Q: The target is a DUF306 domain-containing protein from Mesorhizobium, possibly a single domain of it, and the binder is a 77-residue minibinder.

Target: MFSILLVQAGSKNAEEASGVSLAGTEWRVLELDGKSADTNVTSTLVFDADGAVSGNGGCNAFRGDVDIEGTTMKFGRLASTMMACEDAKSVQEAVFHAALSQTAAYSVQDGNLMLVDAAGKTVARLGAV

Starting design: MVKKIKKYNPEKDLERTFFFDAKGNALLFKRRKNGKEKYFRILGPAKYEKISEEEAERIIKEAEEKALADLLASLLQ

How does this design sit?

A: The binder's strands lie against a target loop, Met82 to Cys85, and the helical stretch that follows. Binder Tyr8 pairs with the loop's backbone, Arg16 and Arg31 form salt bridges with target Asp87, and Phe18, Phe20 and Phe29 rest along the helix. Binder loops reach target Gln102 and the region around Lys35. All structures and binding outcomes here are computational estimates, and none has been measured.

Q: What does F20Y do to the binder?

A: The mutant is predicted to bind much more weakly. Strand residue Phe20 packs against target Ala94, whereas tyrosine meets Ala98 instead, and binder Pro45 loses target Val95. The added hydroxyl may fit poorly on this nonpolar patch and shift the binder.

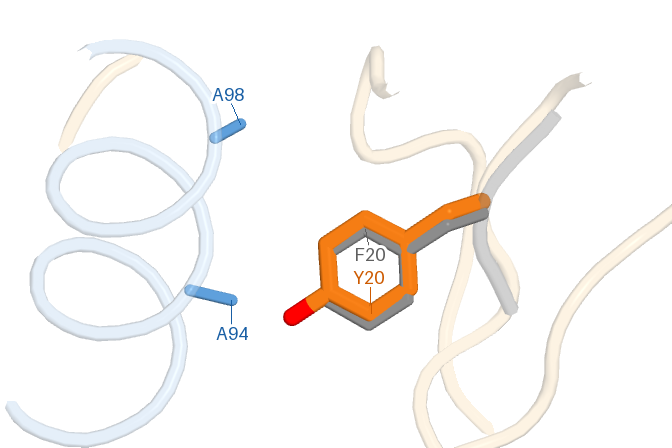
F20Y beside target Ala94 and Ala98, with the old side chain gray, the new one orange and target residues blue. Only one of the repeated predictions is pictured each time, with dashes for its possible hydrogen bonds; the description keeps to bonds found in a majority of the models.

Q: What about G24N, in a loop?

A: Predicted affinity is essentially unchanged. Gly24 only grazes target Ala98 and Gln102. Asparagine hydrogen-bonds to target Ser101, but with no evident benefit, so glycine stays.

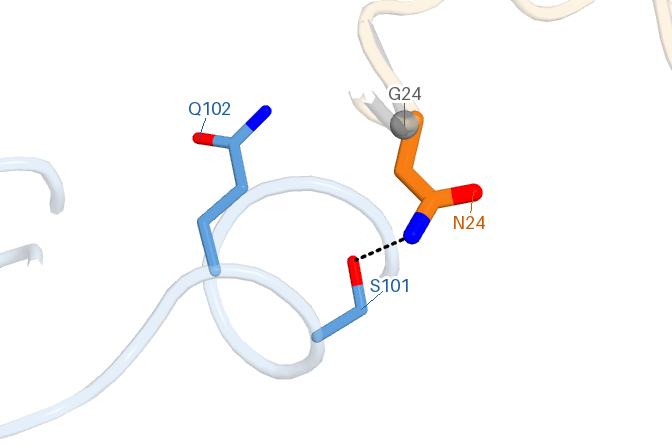
G24N with target Ser101 and Gln102.

Q: And Y8F, on the first strand?

A: It is predicted to bind about as tightly as before. The backbone hydrogen bond to target Met82 persists, and another forms with Ala84. These are main-chain bonds, which may be why the hydroxyl is dispensable.

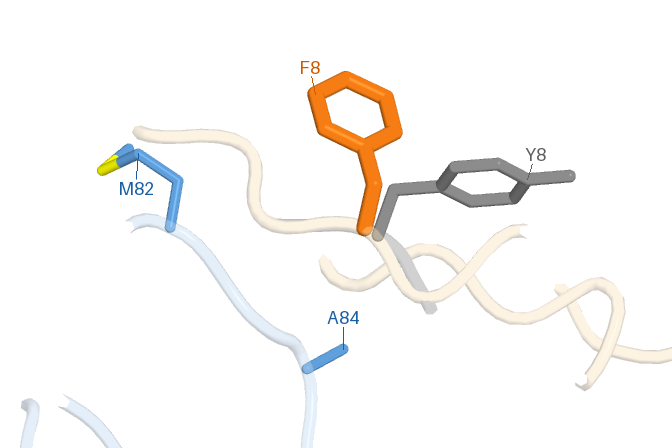
Y8F with target Met82 and Ala84.

Q: How does R31I fare?

A: Predicted affinity decreases sharply. Isoleucine on the third strand cannot replace the salt bridge to target Asp87 and hardly reaches that residue. Binder Tyr8, Asn9 and Leu14 also lose contacts with the target's Met82 to Ala84, suggesting that the charge pair helps hold the whole sheet in place.

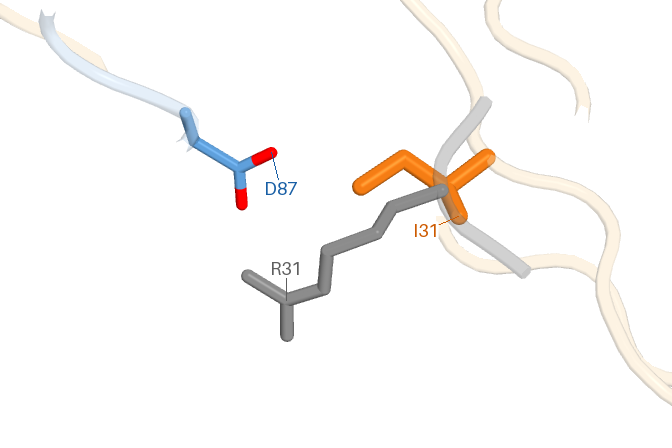
R31I with target Asp87.

Q: What happens with L43N?

A: Predicted binding holds level. Leu43, on the fourth strand, just brushes target Lys35. With asparagine, the binder's backbone hydrogen-bonds to that lysine, apparently adding little.

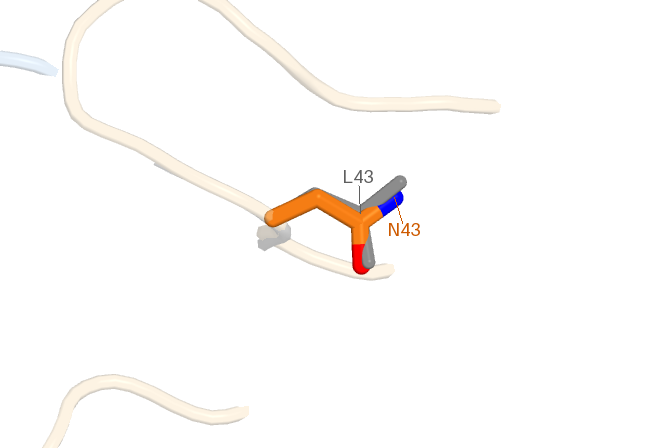
L43N, with no target residue near enough to draw.

Q: And N25L?

A: This mutant is predicted to bind more weakly. Loop residue Asn25 hydrogen-bonds to target Gln102, which leucine's side chain cannot do, and the backbone bond from binder Lys23 to Gln102 goes too. The amide probably helps position this loop.

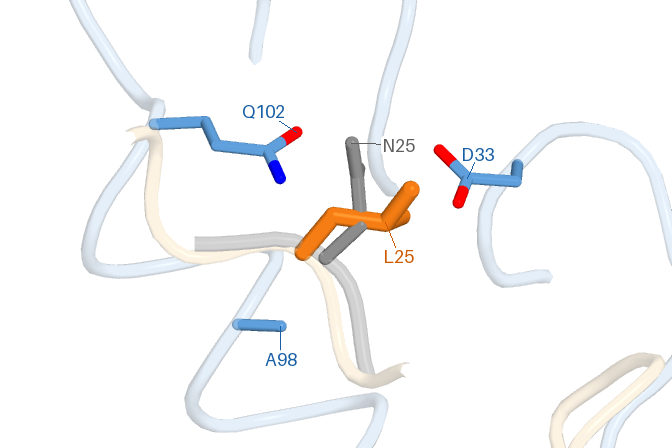
N25L with target Asp33, Ala98 and Gln102.

Q: What does A46R bring?

A: There is no real change in predicted affinity. Like alanine, arginine at this loop position lies against target Asp38, and no salt bridge forms despite the opposite charges. Binder Pro45 gains a backbone hydrogen bond with target Gln92, to no clear effect.

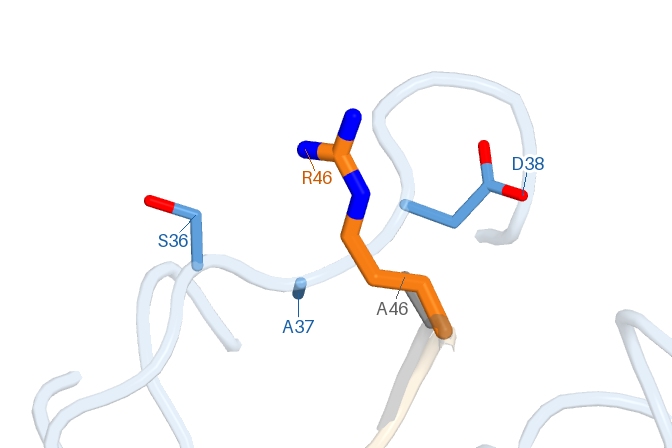
A46R with target Ser36, Ala37 and Asp38.

Q: How about Y48S, on the fifth strand?

A: The mutant is predicted to bind about as well. Tyr48 packs against target Asp87 and Val91, while serine scarcely reaches Val91, and binder Phe29 loses Asp87. That packing may be expendable, or offset by the Pro45 backbone bond to target Gln92, which appears again. The starting design remains the running best.

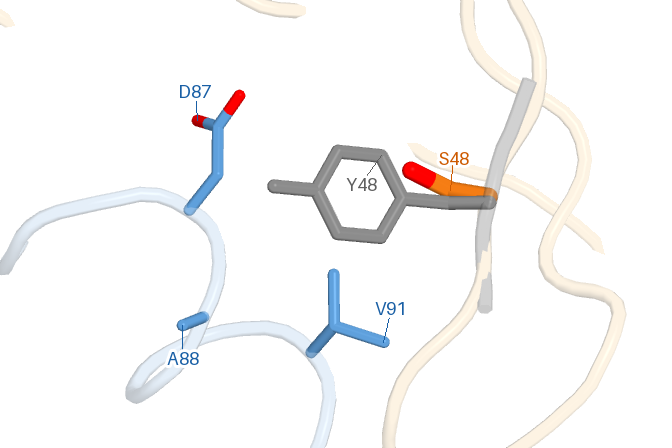
Y48S with target Asp87, Ala88 and Val91.

Q: What does Y8R do?

A: Predicted affinity increases, and this mutant becomes the running best. Arg8 makes backbone hydrogen bonds with target Ala84 as well as Met82, and binder Arg16 now touches target Glu86. Phenylalanine made the same backbone bonds without a gain, so they alone cannot explain it. Positive charge may suit this acidic target, though Arg8 forms no salt bridge.

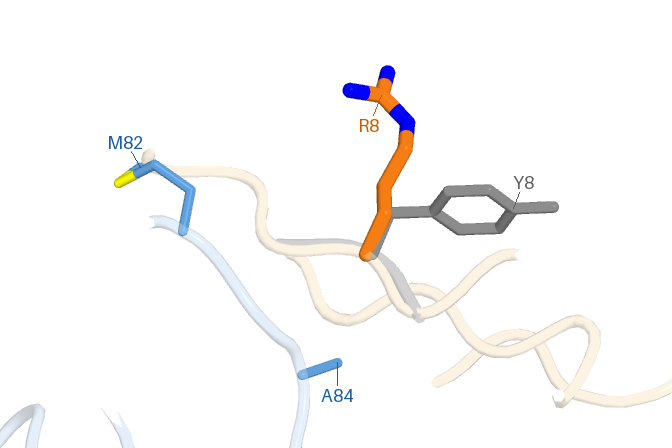
Y8R with target Met82 and Ala84.

Q: And G24N with Arg8 in place?

A: Now it is predicted to bind much more weakly than the running best. Glycine lightly touches target Ala98, Ser101 and Gln102, but asparagine finds no lasting partner, and binder Lys7 loses its packing on target Met82 and Ala84. The binder seems to shift, though the contacts do not reveal why the same swap was harmless earlier.

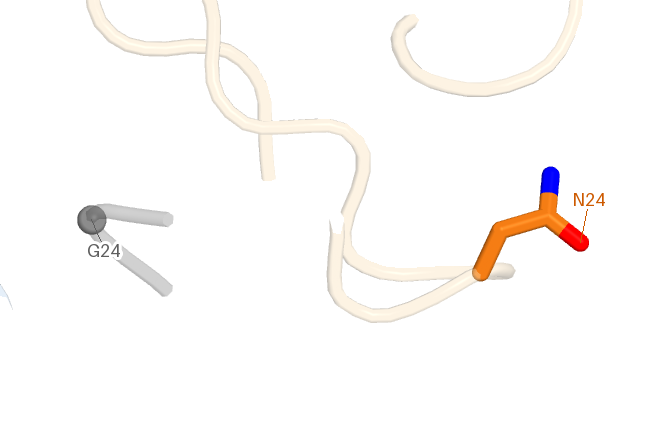
G24N, with the old binder overlaid on the new pose and no target residue near enough to draw.

Q: What comes of L43E?

A: Predicted affinity barely moves. As with asparagine, a faint contact with target Lys35 becomes a hydrogen bond from the binder's backbone. The glutamate makes no salt bridge with it.

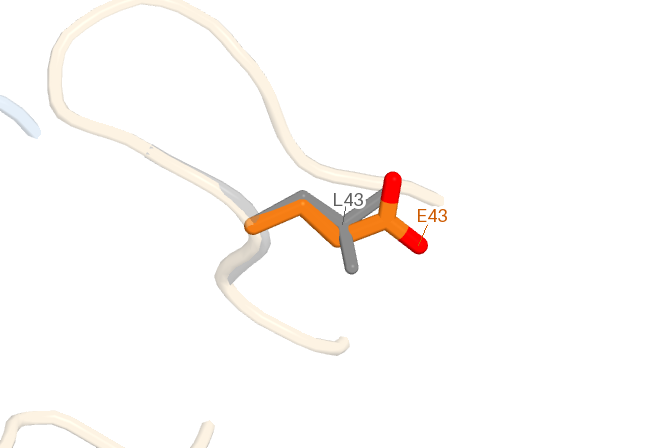
L43E, with no target residue close enough to show.

Q: How does R16L turn out?

A: It is predicted to bind more tightly and joins Y8R in the running best. Arg16, on the second strand, has a salt bridge with target Asp87 and hydrogen bonds to Ser90 and the Cys85 backbone. Leucine gives these up and packs against target Ala84. Burying a charge costs favorable interactions with water, so a compact nonpolar side chain may be the better trade, especially as binder Arg31 still pairs with Asp87.

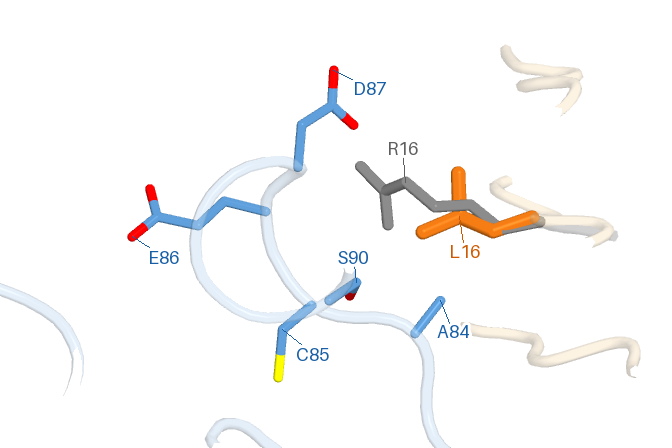
R16L with target Ala84, Cys85, Glu86, Asp87 and Ser90.

Q: What about F18Y, along the same strand?

A: Predicted affinity decreases. Phe18 packs against target Ser90, Val91 and Ala94. Tyrosine keeps Ser90 and Ala94 but exchanges the Val91 packing for a hydrogen bond to its backbone, which probably does not repay burying a hydroxyl.

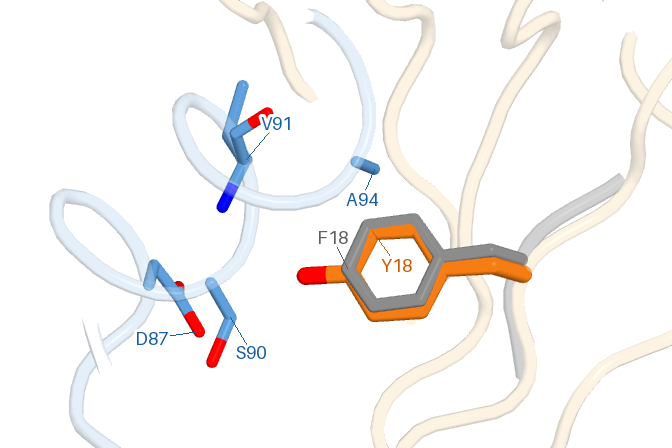
F18Y with target Asp87, Ser90, Val91 and Ala94.

Q: And L14M?

A: Predicted binding is much the same. Both side chains rest on target Ala84 from the second strand, so either nonpolar shape seems adequate. Leucine stays.

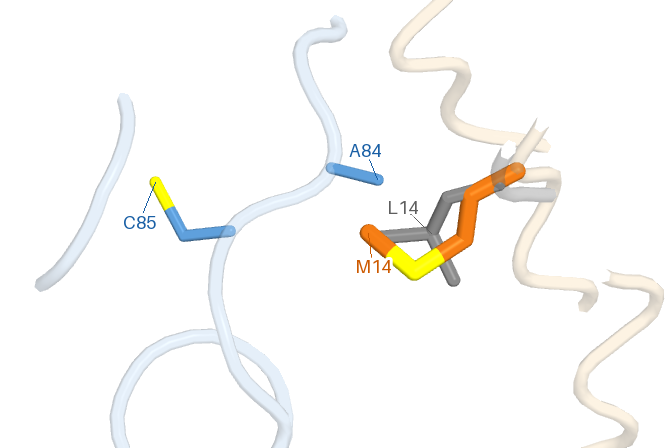
L14M with target Ala84 and Cys85.

Q: What is the effect of N9I?

A: The mutant is predicted to bind more weakly. Both residues pack against target Met83 and Ala84 from the first strand, so the contacts leave the loss unexplained. Asparagine's amide may be better suited to lying beside the target's backbone.

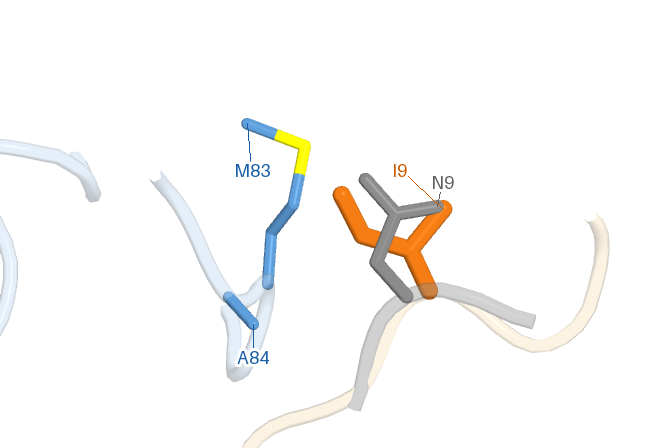
N9I with target Met83 and Ala84.

Q: And L43E with both Arg8 and Leu16 present?

A: Predicted affinity is about equal to that of the running best. Glutamate, like leucine, only skims target Lys35, consistent with a position at the interface's edge. The swap is not kept.

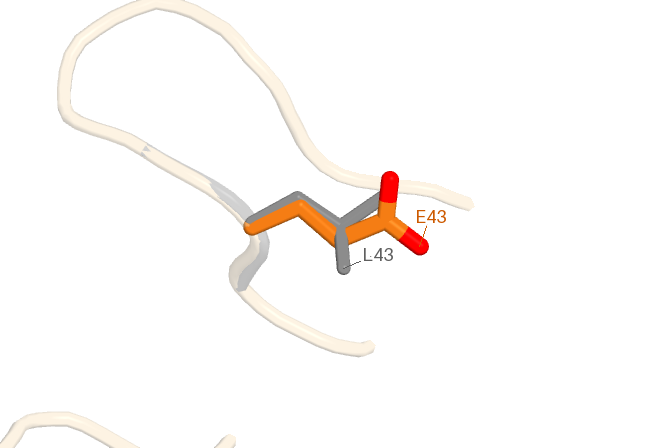
L43E, with no target residue within drawing range.

Q: Which design is best overall?

A: The Y8R/R16L mutant, which is predicted to bind much more tightly than the starting design, with a confidently modelled interface.

Final design: MVKKIKKRNPEKDLELTFFFDAKGNALLFKRRKNGKEKYFRILGPAKYEKISEEEAERIIKEAEEKALADLLASLLQ

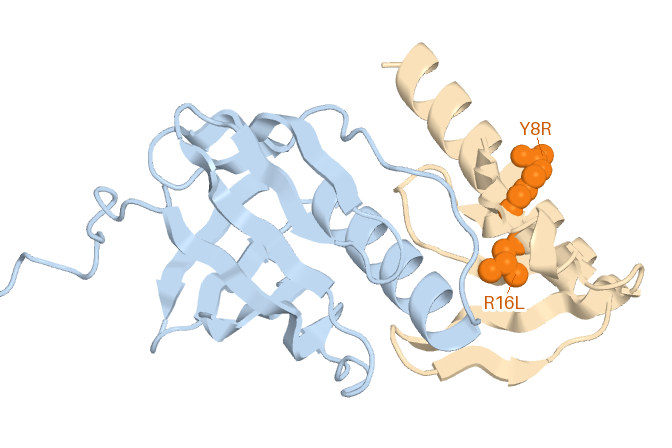
The whole final complex, with the target pale blue, the binder pale orange and the side chains changed by Y8R/R16L as orange spheres.

Q: What does this target want from a binder?

A: The predictions favor a strand that pairs with the target's backbone at Met82 and Ala84, with arginine at binder position 8 and asparagine at 9. Nonpolar side chains suit target Ala84: leucine at 16, and leucine or methionine at 14. Against the target helix, they favor phenylalanine at 18 and 20, with Arg31 pairing with target Asp87 and Asn25 hydrogen-bonding to target Gln102. Binder Lys7, Phe29, Ile42 and Pro45 also make contacts, but their importance is untested.

The predictions argue against hydroxyls on the rings at 18 and 20, and against the nonpolar replacements at 9, 25 and 31. Glycine is the safer choice at 24, while 43, 46 and 48 tolerate the swaps tried. An added hydrogen bond is no guarantee of higher predicted affinity, and a swap that is neutral in one design can be costly in a close relative.